# Mutating an antibody against ribonuclease P protein component

The target was ribonuclease P protein component: MREKEPSNHTDSPDRRFTLSKSHILRGRRNFEELFSSSSLLTSKEVNLRYRTYPNADKNVLVGFIAPKKIGNAVKRIRTKRLLREAYRLNQHIITELPEITEMGLHYVFMAKHANLTFDMAERSVTDLLKQLRSTLTSKPSPI

The starting antibody Fv, numbered sequentially along each chain: VH: QITLKESGPTLVKPTQTLTLTCTFSGFSLSDKSMSVSWIRQPPGKALEWLALISGFDSKDNNPSLKSRLTVTKDTSKNQVVLTMTNMDPVDTATYYCARSINNNPFDYWGQGTLVTVSS VL: DIQMTQSPSSLSTSVGDRVTITCRASQGIYYGLAWYQQKPGKAPKLLIYEASRLQSGVASRFSGSGSGTDFTFTISSLQPEDVATYFCQQYFDTPLTFGQGTKLEIK

Here is the predicted structure of the unmutated complex.
Amino acid sequence: MREKEPSNHTDSPDRRFTLSKSHILRGRRNFEELFSSSSLLTSKEVNLRYRTYPNADKNVLVGFIAPKKIGNAVKRIRTKRLLREAYRLNQHIITELPEITEMGLHYVFMAKHANLTFDMAERSVTDLLKQLRSTLTSKPSPI
Amino acid sequence: QITLKESGPTLVKPTQTLTLTCTFSGFSLSDKSMSVSWIRQPPGKALEWLALISGFDSKDNNPSLKSRLTVTKDTSKNQVVLTMTNMDPVDTATYYCARSINNNPFDYWGQGTLVTVSS
Amino acid sequence: DIQMTQSPSSLSTSVGDRVTITCRASQGIYYGLAWYQQKPGKAPKLLIYEASRLQSGVASRFSGSGSGTDFTFTISSLQPEDVATYFCQQYFDTPLTFGQGTKLEIK
């Protein structure tokens, strides 16, 4: 059972904003697999690479990259924290989709620069999550 | 079959604005997985990516040219338009539009159009 | 920006020879690397994507290998129609960037 607060309105969903280590994409092998065949979505401040897997045993895992090109270690650490927090508060856009219960999904946010406010990060992360949702819920057009 | 073709002026004076149109067929930007990029190649030099626009209306511009570039699309006409302001002789190049799927590499390119910038 | 450096800048060799061209990225790009062929006056043609995958309709004498920062493009047996400029492109992250090219000629 999700940790829900008890309420008199049980028909209202409790939305969780926790982001535990078990939902974080980790390990060189997992990143190698993701980046061997992934799709790129773009936004103003942040890019997203993602890969779907046919088997749900891959789980739904998120990662965060601040590339060396955007600044020193202090700037990169701050940037990753901003992306993680922006995702944590908006993860429901993806994690509440029924479609993801039937697949594995790995995605990584990649910052374009280090001069982000939280509002800028949240707008880009939210935009990318909505693009990803649209991709996961839509059918390709015939060619 | 998939085709792309660039159209627009071939001669532009310094400081003027360049507008190029990419007209394509065999795919549509109503497909969210599709994107079209603009790439240029100065004579005898390396290719330079300028900008992309996707079926999501997401846009990304090369930051070295960011303030000079605007990319737009008309999905119903299968067109993407590049606008580049304040042209300079160093911008003389062949301009290409190219397609990608899921922003993978460019599998189909237009023939290119040479744009010369001179007084 | 991710810089792509190719070697050599030009190469002259004989029909039937093995050709090797290298590409180095200024940072790790995993497998986000493509190879293109461009003949004079023509648009580039995609040959290899995901570092090693052959594009549909491309001859099997073309191949690619590598990951991370160091990549190799190979023509197993050079043919007369392979005279062109070859270049790599990273597509791991934007801005998308290209190598400066390797001009291949036949002796």
């Amino acid at each position: 059972m999700r940790e829900k607060e008890p309420s008199n309105h049980t028909d209202s969903p409790d939305r969780r904003f926790t982001l535990s280590k078990s939902h974080i994409l980790r390990g060189r092998r997992n990143f190698e697999e993701l980046f061997s065949s992934s799709s790129l979505l773009t936004s103003k401040e942040v890019n997203l690479r993602y890969r779907t897997y046919p088997n749900a045993d891959k789980n739904v895992l998120v990662g965060f990259i601040a590339p060396k090109k955007i600044g020193n270690a202090v700037k990169r650490i701050r940037t990753k924290r901003l992306l993680r927090e922006a995702y944590r508060l908006n993860q429901h856009i993806i994690t509440e989709l029924p479609e993801i219960t039937e697949m594995g999904l790995h995605y990584v946010f990649m910052a374009k620069h280090a001069n982000l406010t939280f509002d800028m990060a949240e707008r880009s992360v939210t935009d990318l999550l909505k693009q990803l949702r649209s991709t996961l819920t839509s059918k390709p057009s015939p060619i | 079959q998939i085709t792309l073709k660039e159209s627009g002026p071939t001669l532009v004076k310094p400081t003027q604005t360049l507008t190029l149109t990419c007209t394509f067929s065999g795919f549509s930007l109503s497909d969210k997985s599709m994107s079209v990029s603009w790439i240029r190649q100065p004579p005898g030099k390396a290719l330079e990516w300028l900008a992309l626009i996707s079926g999501f209306d997401s846009k990304d511009n090369n930051p070295s040219l960011k303030s000079r570039l605007t990319v737009t699309k008309d999905t119903s006409k299968n067109q993407v338009v590049l606008t580049m302001t304040n042209m300079d002789p160093v911008d003389t190049a062949t301009y290409y539009c190219a397609r990608s799927i899921n922003n993978n590499p460019f599998d189909y390119w237009g023939q290119g159009t040479l744009v010369t910038v001179s007084s | 920006d991710i810089q792509m450096t190719q070697s050599p800048s030009s190469l002259s060799t004989s029909v039937g020879d093995r050709v090797t061209i290298t590409c180095r990225a200024s940072q790790g790009i995993y497998y986000g690397l493509a190879w293109y062929q461009q003949k004079p006056g023509k648009a580039p043609k995609l040959l290899i994507y995901e570092a090693s995958r052959l594009q549909s309709g491309v001859a099997s004498r073309f191949s690619g290998s590598g990951s991370g920062t160091d990549f190799t493009f190979t023509i197993s047996s050079l043919q007369p129609e392979d005279v062109a400029t070859y270049f790599c492109q990273q597509y791991f992250d934007t801005p998308l960037t290209f190598g400066q090219g390797t001009k291949l000629e036949i002796k």

All structures and binding outcomes described here are computational predictions, not measurements.

## Light-chain T94H

Light-chain T94H was expected to leave affinity about the same. In CDR-L3, the threonine had hydrogen-bonded to target N47. Histidine gave up that bond and rested against target L40, keeping the backbone hydrogen bond to target K69. Light-chain D93 also lost its bond to target N47, while heavy-chain S58 gained bonds to target T42 and Q131. These changes may have cancelled out, and the starting design remained the baseline.

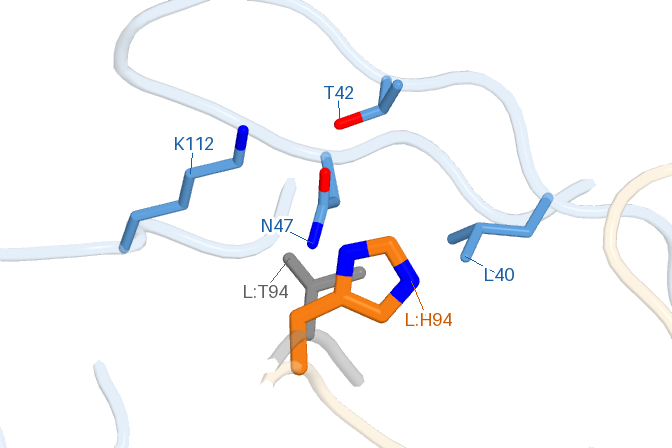
Light-chain T94H, with the old side chain in gray, the new one in orange, and target L40, T42, N47 and K112 in blue. Each close-up shows one of several predicted models, with close polar atoms joined by dashes; the text goes by what most predictions agree on, which may be fewer bonds.

## Heavy-chain K59L with light-chain Y91I and F92R

Combining heavy-chain K59L with light-chain Y91I and F92R was expected to reduce affinity sharply. In the baseline, light-chain F92 lay against target F35 and M110, and both CDR-L3 residues hydrogen-bonded through their backbones to target R49. Heavy-chain K59, in CDR-H2, only grazed target T42.

The mutant could not be placed reliably on the target. Arginine plausibly suited neither the hydrophobic patch nor the positive charge of target R49, but the other mutations could have contributed. None was kept.

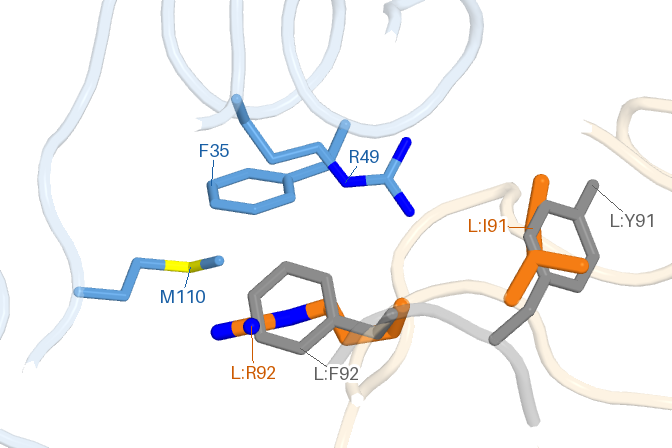
Light-chain F92R and Y91I with target F35, R49 and M110.

## Light-chain Y91M

Predicted affinity fell with light-chain Y91M alone, so the baseline stood. Methionine preserved the backbone hydrogen bond to target R49. Elsewhere, heavy-chain N102 lost its backbone bond with target L40, although heavy-chain S58 gained a bond to target T42. The tyrosine ring may have helped support the neighboring loops, a job that a flexible methionine could do less well.

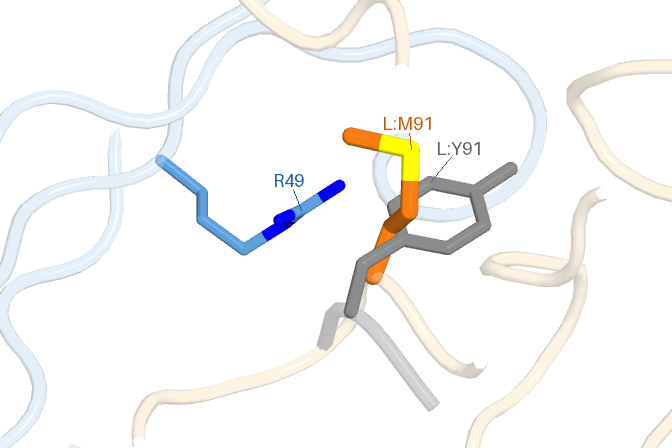
Light-chain Y91M beside target R49.

## Light-chain D93F

Light-chain D93F was expected to enhance affinity, and this mutant became the baseline. The CDR-L3 aspartate had made a salt bridge with target K69, hydrogen-bonded to N47 and touched M110. Phenylalanine exchanged the polar interactions for packing against target P67 and M110, both natural partners for a nonpolar ring.

Other residues may have softened the cost: light-chain Q27 picked up target K69, and the backbone of light-chain T94 bonded to target N47. Farther away, light-chain E50 lost a hydrogen bond to target S37.

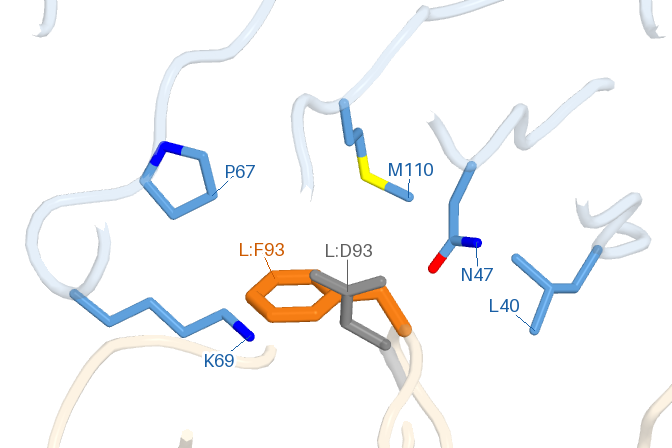
Light-chain D93F among target L40, N47, P67, K69 and M110.

## Heavy-chain S33R and F56L

Together, heavy-chain S33R and F56L were expected to enhance affinity, and both were carried forward. The CDR-H1 serine had made no lasting contact. The much longer arginine reached the target's C-terminal tail, lying against P140 and I143 and hydrogen-bonding to the backbone of S141. Next door, heavy-chain K32 gained a bond to target S134.

In CDR-H2, leucine kept the phenylalanine's contact with target Q131 but not with S134. The new hold on the tail seemed the likelier source of the gain, though neither mutation was tested alone.

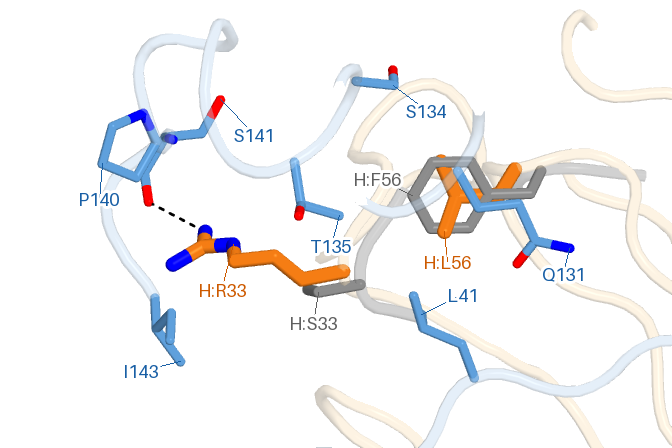
Heavy-chain S33R and F56L with target Q131, S134, P140, S141 and I143.

## Heavy-chain L52M and D60G with light-chain Y30W

The mutant carrying heavy-chain L52M and D60G plus light-chain Y30W had reduced predicted affinity and was set aside. Glycine removed the CDR-H2 aspartate's salt bridge with target K112 and its packing against T42. Heavy-chain position 52 still only brushed target T42, and tryptophan in CDR-L1 met the same target residues as tyrosine: F31, E32 and F35.

CDR-L3 also lost contacts with target M110 and N47. The missing salt bridge was a reasonable suspect, but its effect could not be separated from the rest.

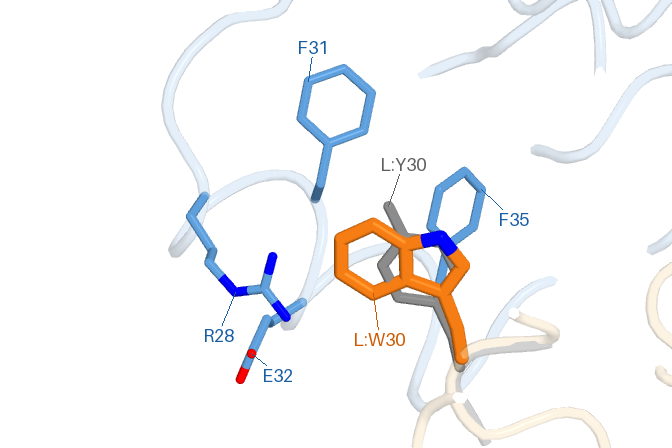
Light-chain Y30W beside target R28, F31, E32 and F35.

## Heavy-chain L56N

Little change in affinity was expected from heavy-chain L56N. Leucine's packing against target Q131 gave way to a hydrogen bond from asparagine to target T135. Heavy-chain S58 gained bonds to target T42 and Q131, while heavy-chain K32 lost its bond to target S134 and light-chain Y30 slipped off target F31. This target helix apparently accepted either a polar or a nonpolar neighbor. The baseline kept leucine.

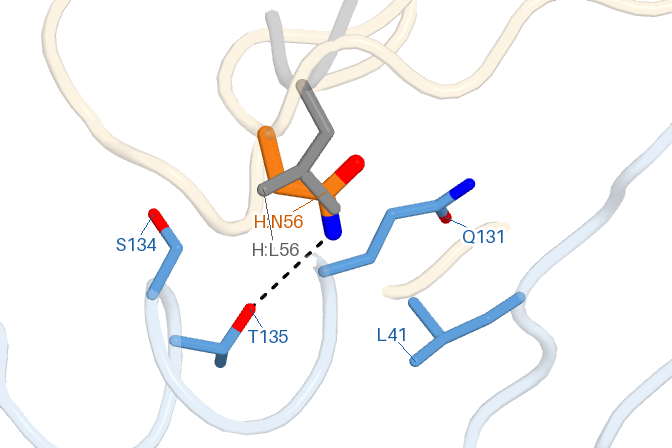
Heavy-chain L56N near target L41, Q131, S134 and T135.

## Heavy-chain D60S and R99Y with light-chain E50H

Heavy-chain D60S and R99Y, together with light-chain E50H, were expected to reduce affinity greatly and were discarded. The mutations removed acidic side chains from both chains: heavy-chain D60 had paired with target K112, and light-chain E50, in CDR-L2, had hydrogen-bonded to target S37 in this baseline. Heavy-chain R99 had no stable target contact, though it might have shaped CDR-H3. With no trustworthy model of the mutant complex, the cause remained open.

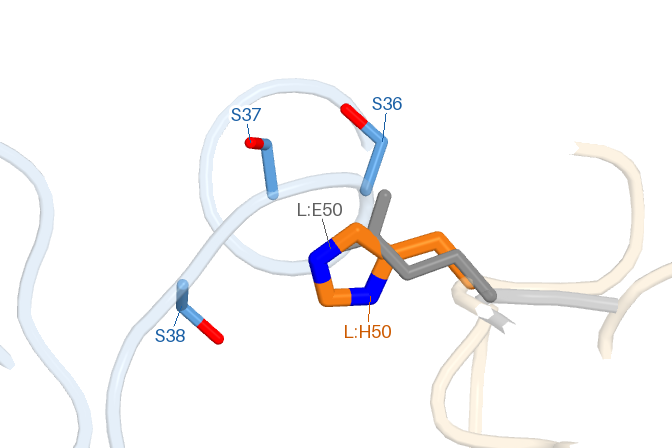
Light-chain E50H with target S36, S37 and S38.

## Light-chain Q27T

With light-chain Q27T, expected affinity was essentially unchanged. The CDR-L1 glutamine had leaned on target K69, whereas the shorter threonine found no consistent partner. Heavy-chain R33 also lost its packing against target P140. Neither contact appeared essential, and the baseline retained glutamine.

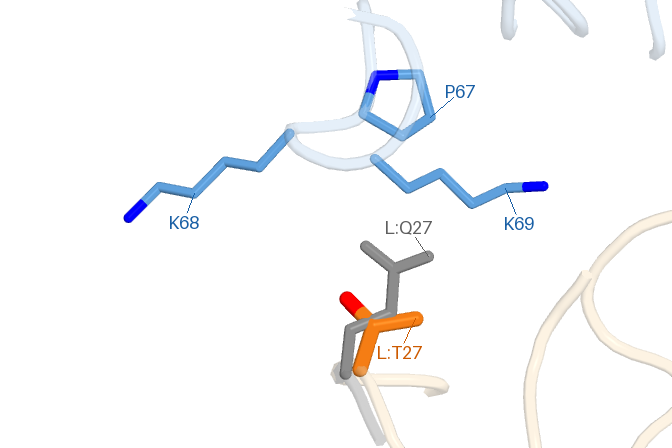
Light-chain Q27T near target P67, K68 and K69.

## Heavy-chain L56F, D60F and N102S

Heavy-chain L56F, D60F and N102S brought a large drop in predicted affinity, and none was adopted. No dependable binding arrangement emerged, leaving only the old contacts as clues. Heavy-chain L56 had touched target Q131, and heavy-chain D60 had supplied the salt bridge to target K112. In CDR-H3, N102 had rested on target S39 and paired backbone to backbone with target L40. Earlier baselines had accommodated phenylalanine at heavy-chain position 56, so the other two mutations seemed more likely to be responsible.

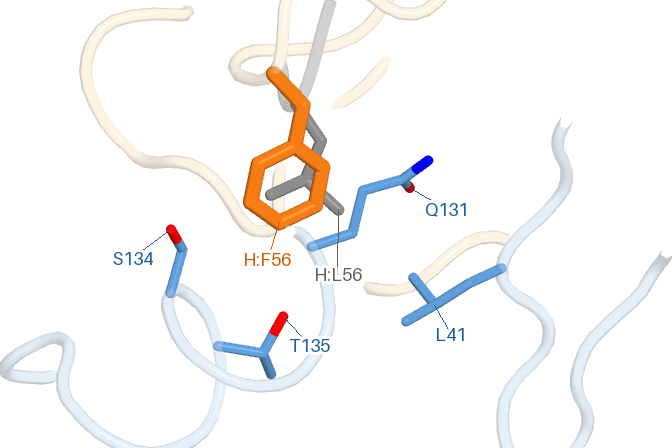
Heavy-chain L56F with target L41, Q131, S134 and T135.

## Heavy-chain S58A and P105G with light-chain R53K

The combination of heavy-chain S58A and P105G with light-chain R53K was expected to enhance affinity and became the baseline. The mutated residues' own contacts did not explain why. Before and after, heavy-chain position 58 only skimmed target T42 and Q131, light-chain position 53 hardly reached target S36 and S37, and heavy-chain position 105 had no regular partner.

The differences lay nearby. Heavy-chain N104 gained a hydrogen bond to the backbone of target S38, heavy-chain D60 gained one to target T42, and heavy-chain K32 settled against target S134. Light-chain E50 lost its packing on target S37. Replacing a rigid proline with glycine may have let CDR-H3 adjust, but no mutant tested that separately.

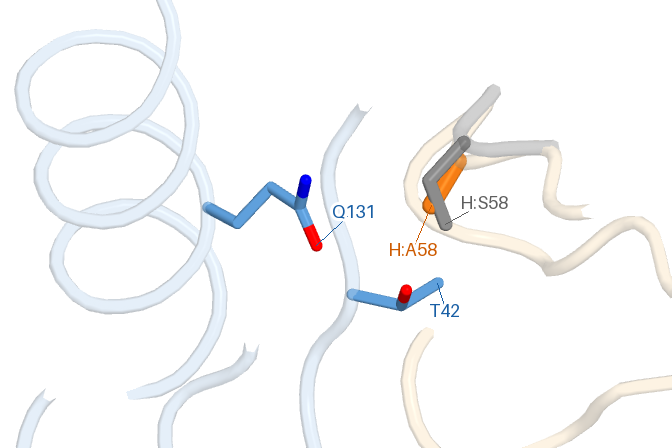
Heavy-chain S58A near target T42 and Q131.

## Heavy-chain D60S with light-chain Y91W

Pairing heavy-chain D60S with light-chain Y91W was expected to reduce affinity substantially, so the baseline held. Serine still touched target T42 but no longer hydrogen-bonded to it, and the salt bridge to target K112 became an ordinary hydrogen bond. Tryptophan kept the backbone bond to target R49 and added packing against it.

Meanwhile, heavy-chain N104 lost its bond to target R49, light-chain T94 lost its backbone bond to target N47, and heavy-chain M34 left target I143. The missing charge, crowding by the larger ring, or both could have been responsible.

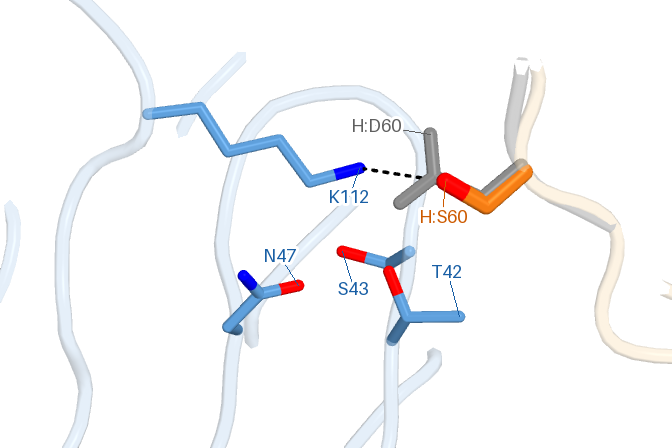
Heavy-chain D60S among target T42, S43, N47 and K112.

## Light-chain F93D

The reversion light-chain F93D was expected to have little effect on affinity. Aspartate gave up target P67, kept M110, and recovered the salt bridge with K69 and the hydrogen bond to N47. Light-chain Q27 let go of target K69, heavy-chain D60 lost its bond to target T42, and light-chain E50 regained its packing on target S37. Phenylalanine stayed in the baseline, though its earlier advantage seemed to depend on the surrounding sequence.

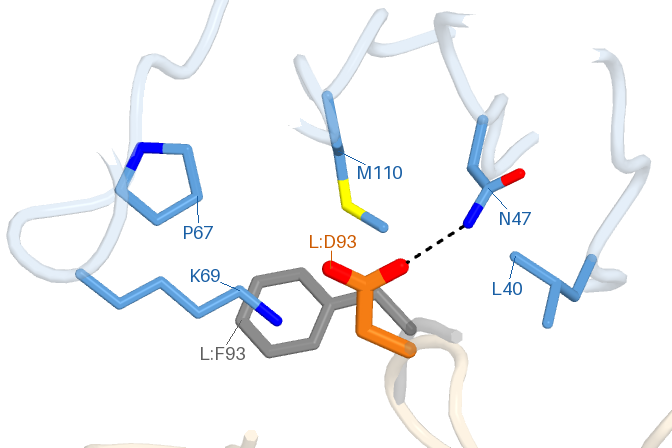
Light-chain F93D with target L40, N47, P67, K69 and M110.

## Heavy-chain N102K with light-chain T94E

For heavy-chain N102K with light-chain T94E, a steep reduction in affinity was expected, and neither was retained. Lysine still lay against target S39, but the backbone pairing with target L40 disappeared. Glutamate bonded to target T42 and N47 and kept the backbone bond to K69, though not the one to N47.

Heavy-chain D60 lost hold of target T42, and heavy-chain M34 lost target I143. The glutamate may have competed with the like-charged aspartate for target T42, while the lysine may have shifted CDR-H3 along the target strand.

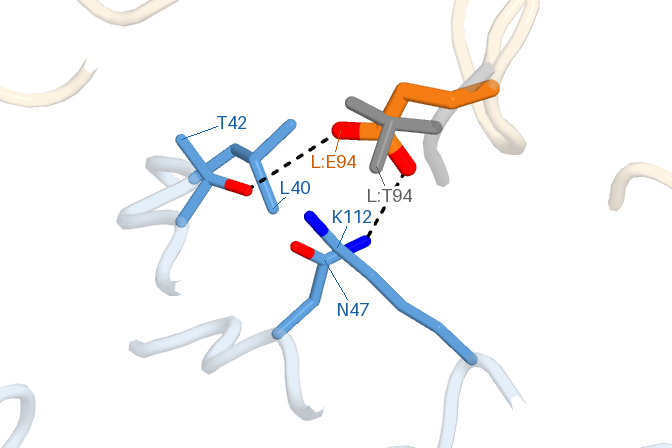
Light-chain T94E near target L40, T42, N47 and K112.

## The final design and what this target wants

The best design carried heavy-chain S33R, F56L, S58A and P105G with light-chain R53K and D93F. Together, these were expected to enhance affinity greatly over the start, and the interface was modelled with confidence.

Its sequence was: VH: QITLKESGPTLVKPTQTLTLTCTFSGFSLSDKRMSVSWIRQPPGKALEWLALISGLDAKDNNPSLKSRLTVTKDTSKNQVVLTMTNMDPVDTATYYCARSINNNGFDYWGQGTLVTVSS VL: DIQMTQSPSSLSTSVGDRVTITCRASQGIYYGLAWYQQKPGKAPKLLIYEASKLQSGVASRFSGSGSGTDFTFTISSLQPEDVATYFCQQYFFTPLTFGQGTKLEIK

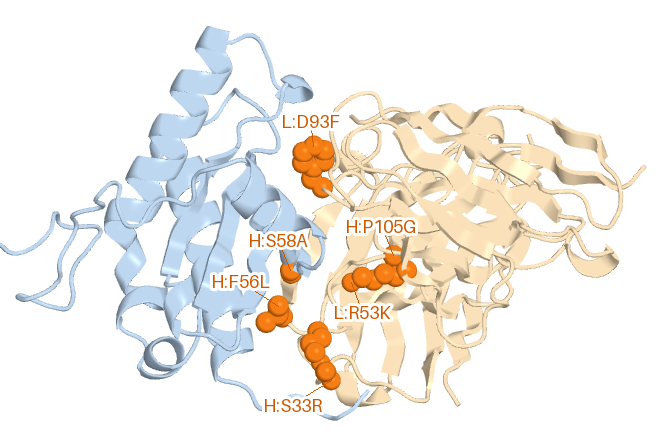
The final complex, with the target in pale blue, the binder in pale orange and side chains that differ from the start as orange spheres.

Along the target's strands, the predictions favored compact polar residues: heavy-chain N102, N103 and N104 against target S38 to L40 and R49, and light-chain T94 against target N47. They also favored keeping the negative charge of heavy-chain D60 opposite target K112. Every mutant that replaced it fared worse, although each carried other mutations too.

Aromatic rings covered the more hydrophobic surfaces, with light-chain Y30 on target F31 and F35, and light-chain F92 on target F35 and M110. Tyrosine was preferred at light-chain position 91. At the target's tail, the predictions favored the long reach of heavy-chain R33, introduced alongside heavy-chain L56. There was more freedom at heavy-chain position 56, which took leucine or asparagine, and light-chain position 27, which took glutamine or threonine. In the final background, light-chain position 93 accepted phenylalanine or aspartate.

The predictions argued against methionine at light-chain position 91 and against changes that broke the backbone pairing with target L40. On the less direct evidence of combined mutations, they also favored avoiding a positive charge at light-chain position 92 or heavy-chain position 102, a second acid beside target T42, and any loss of the salt bridge to target K112.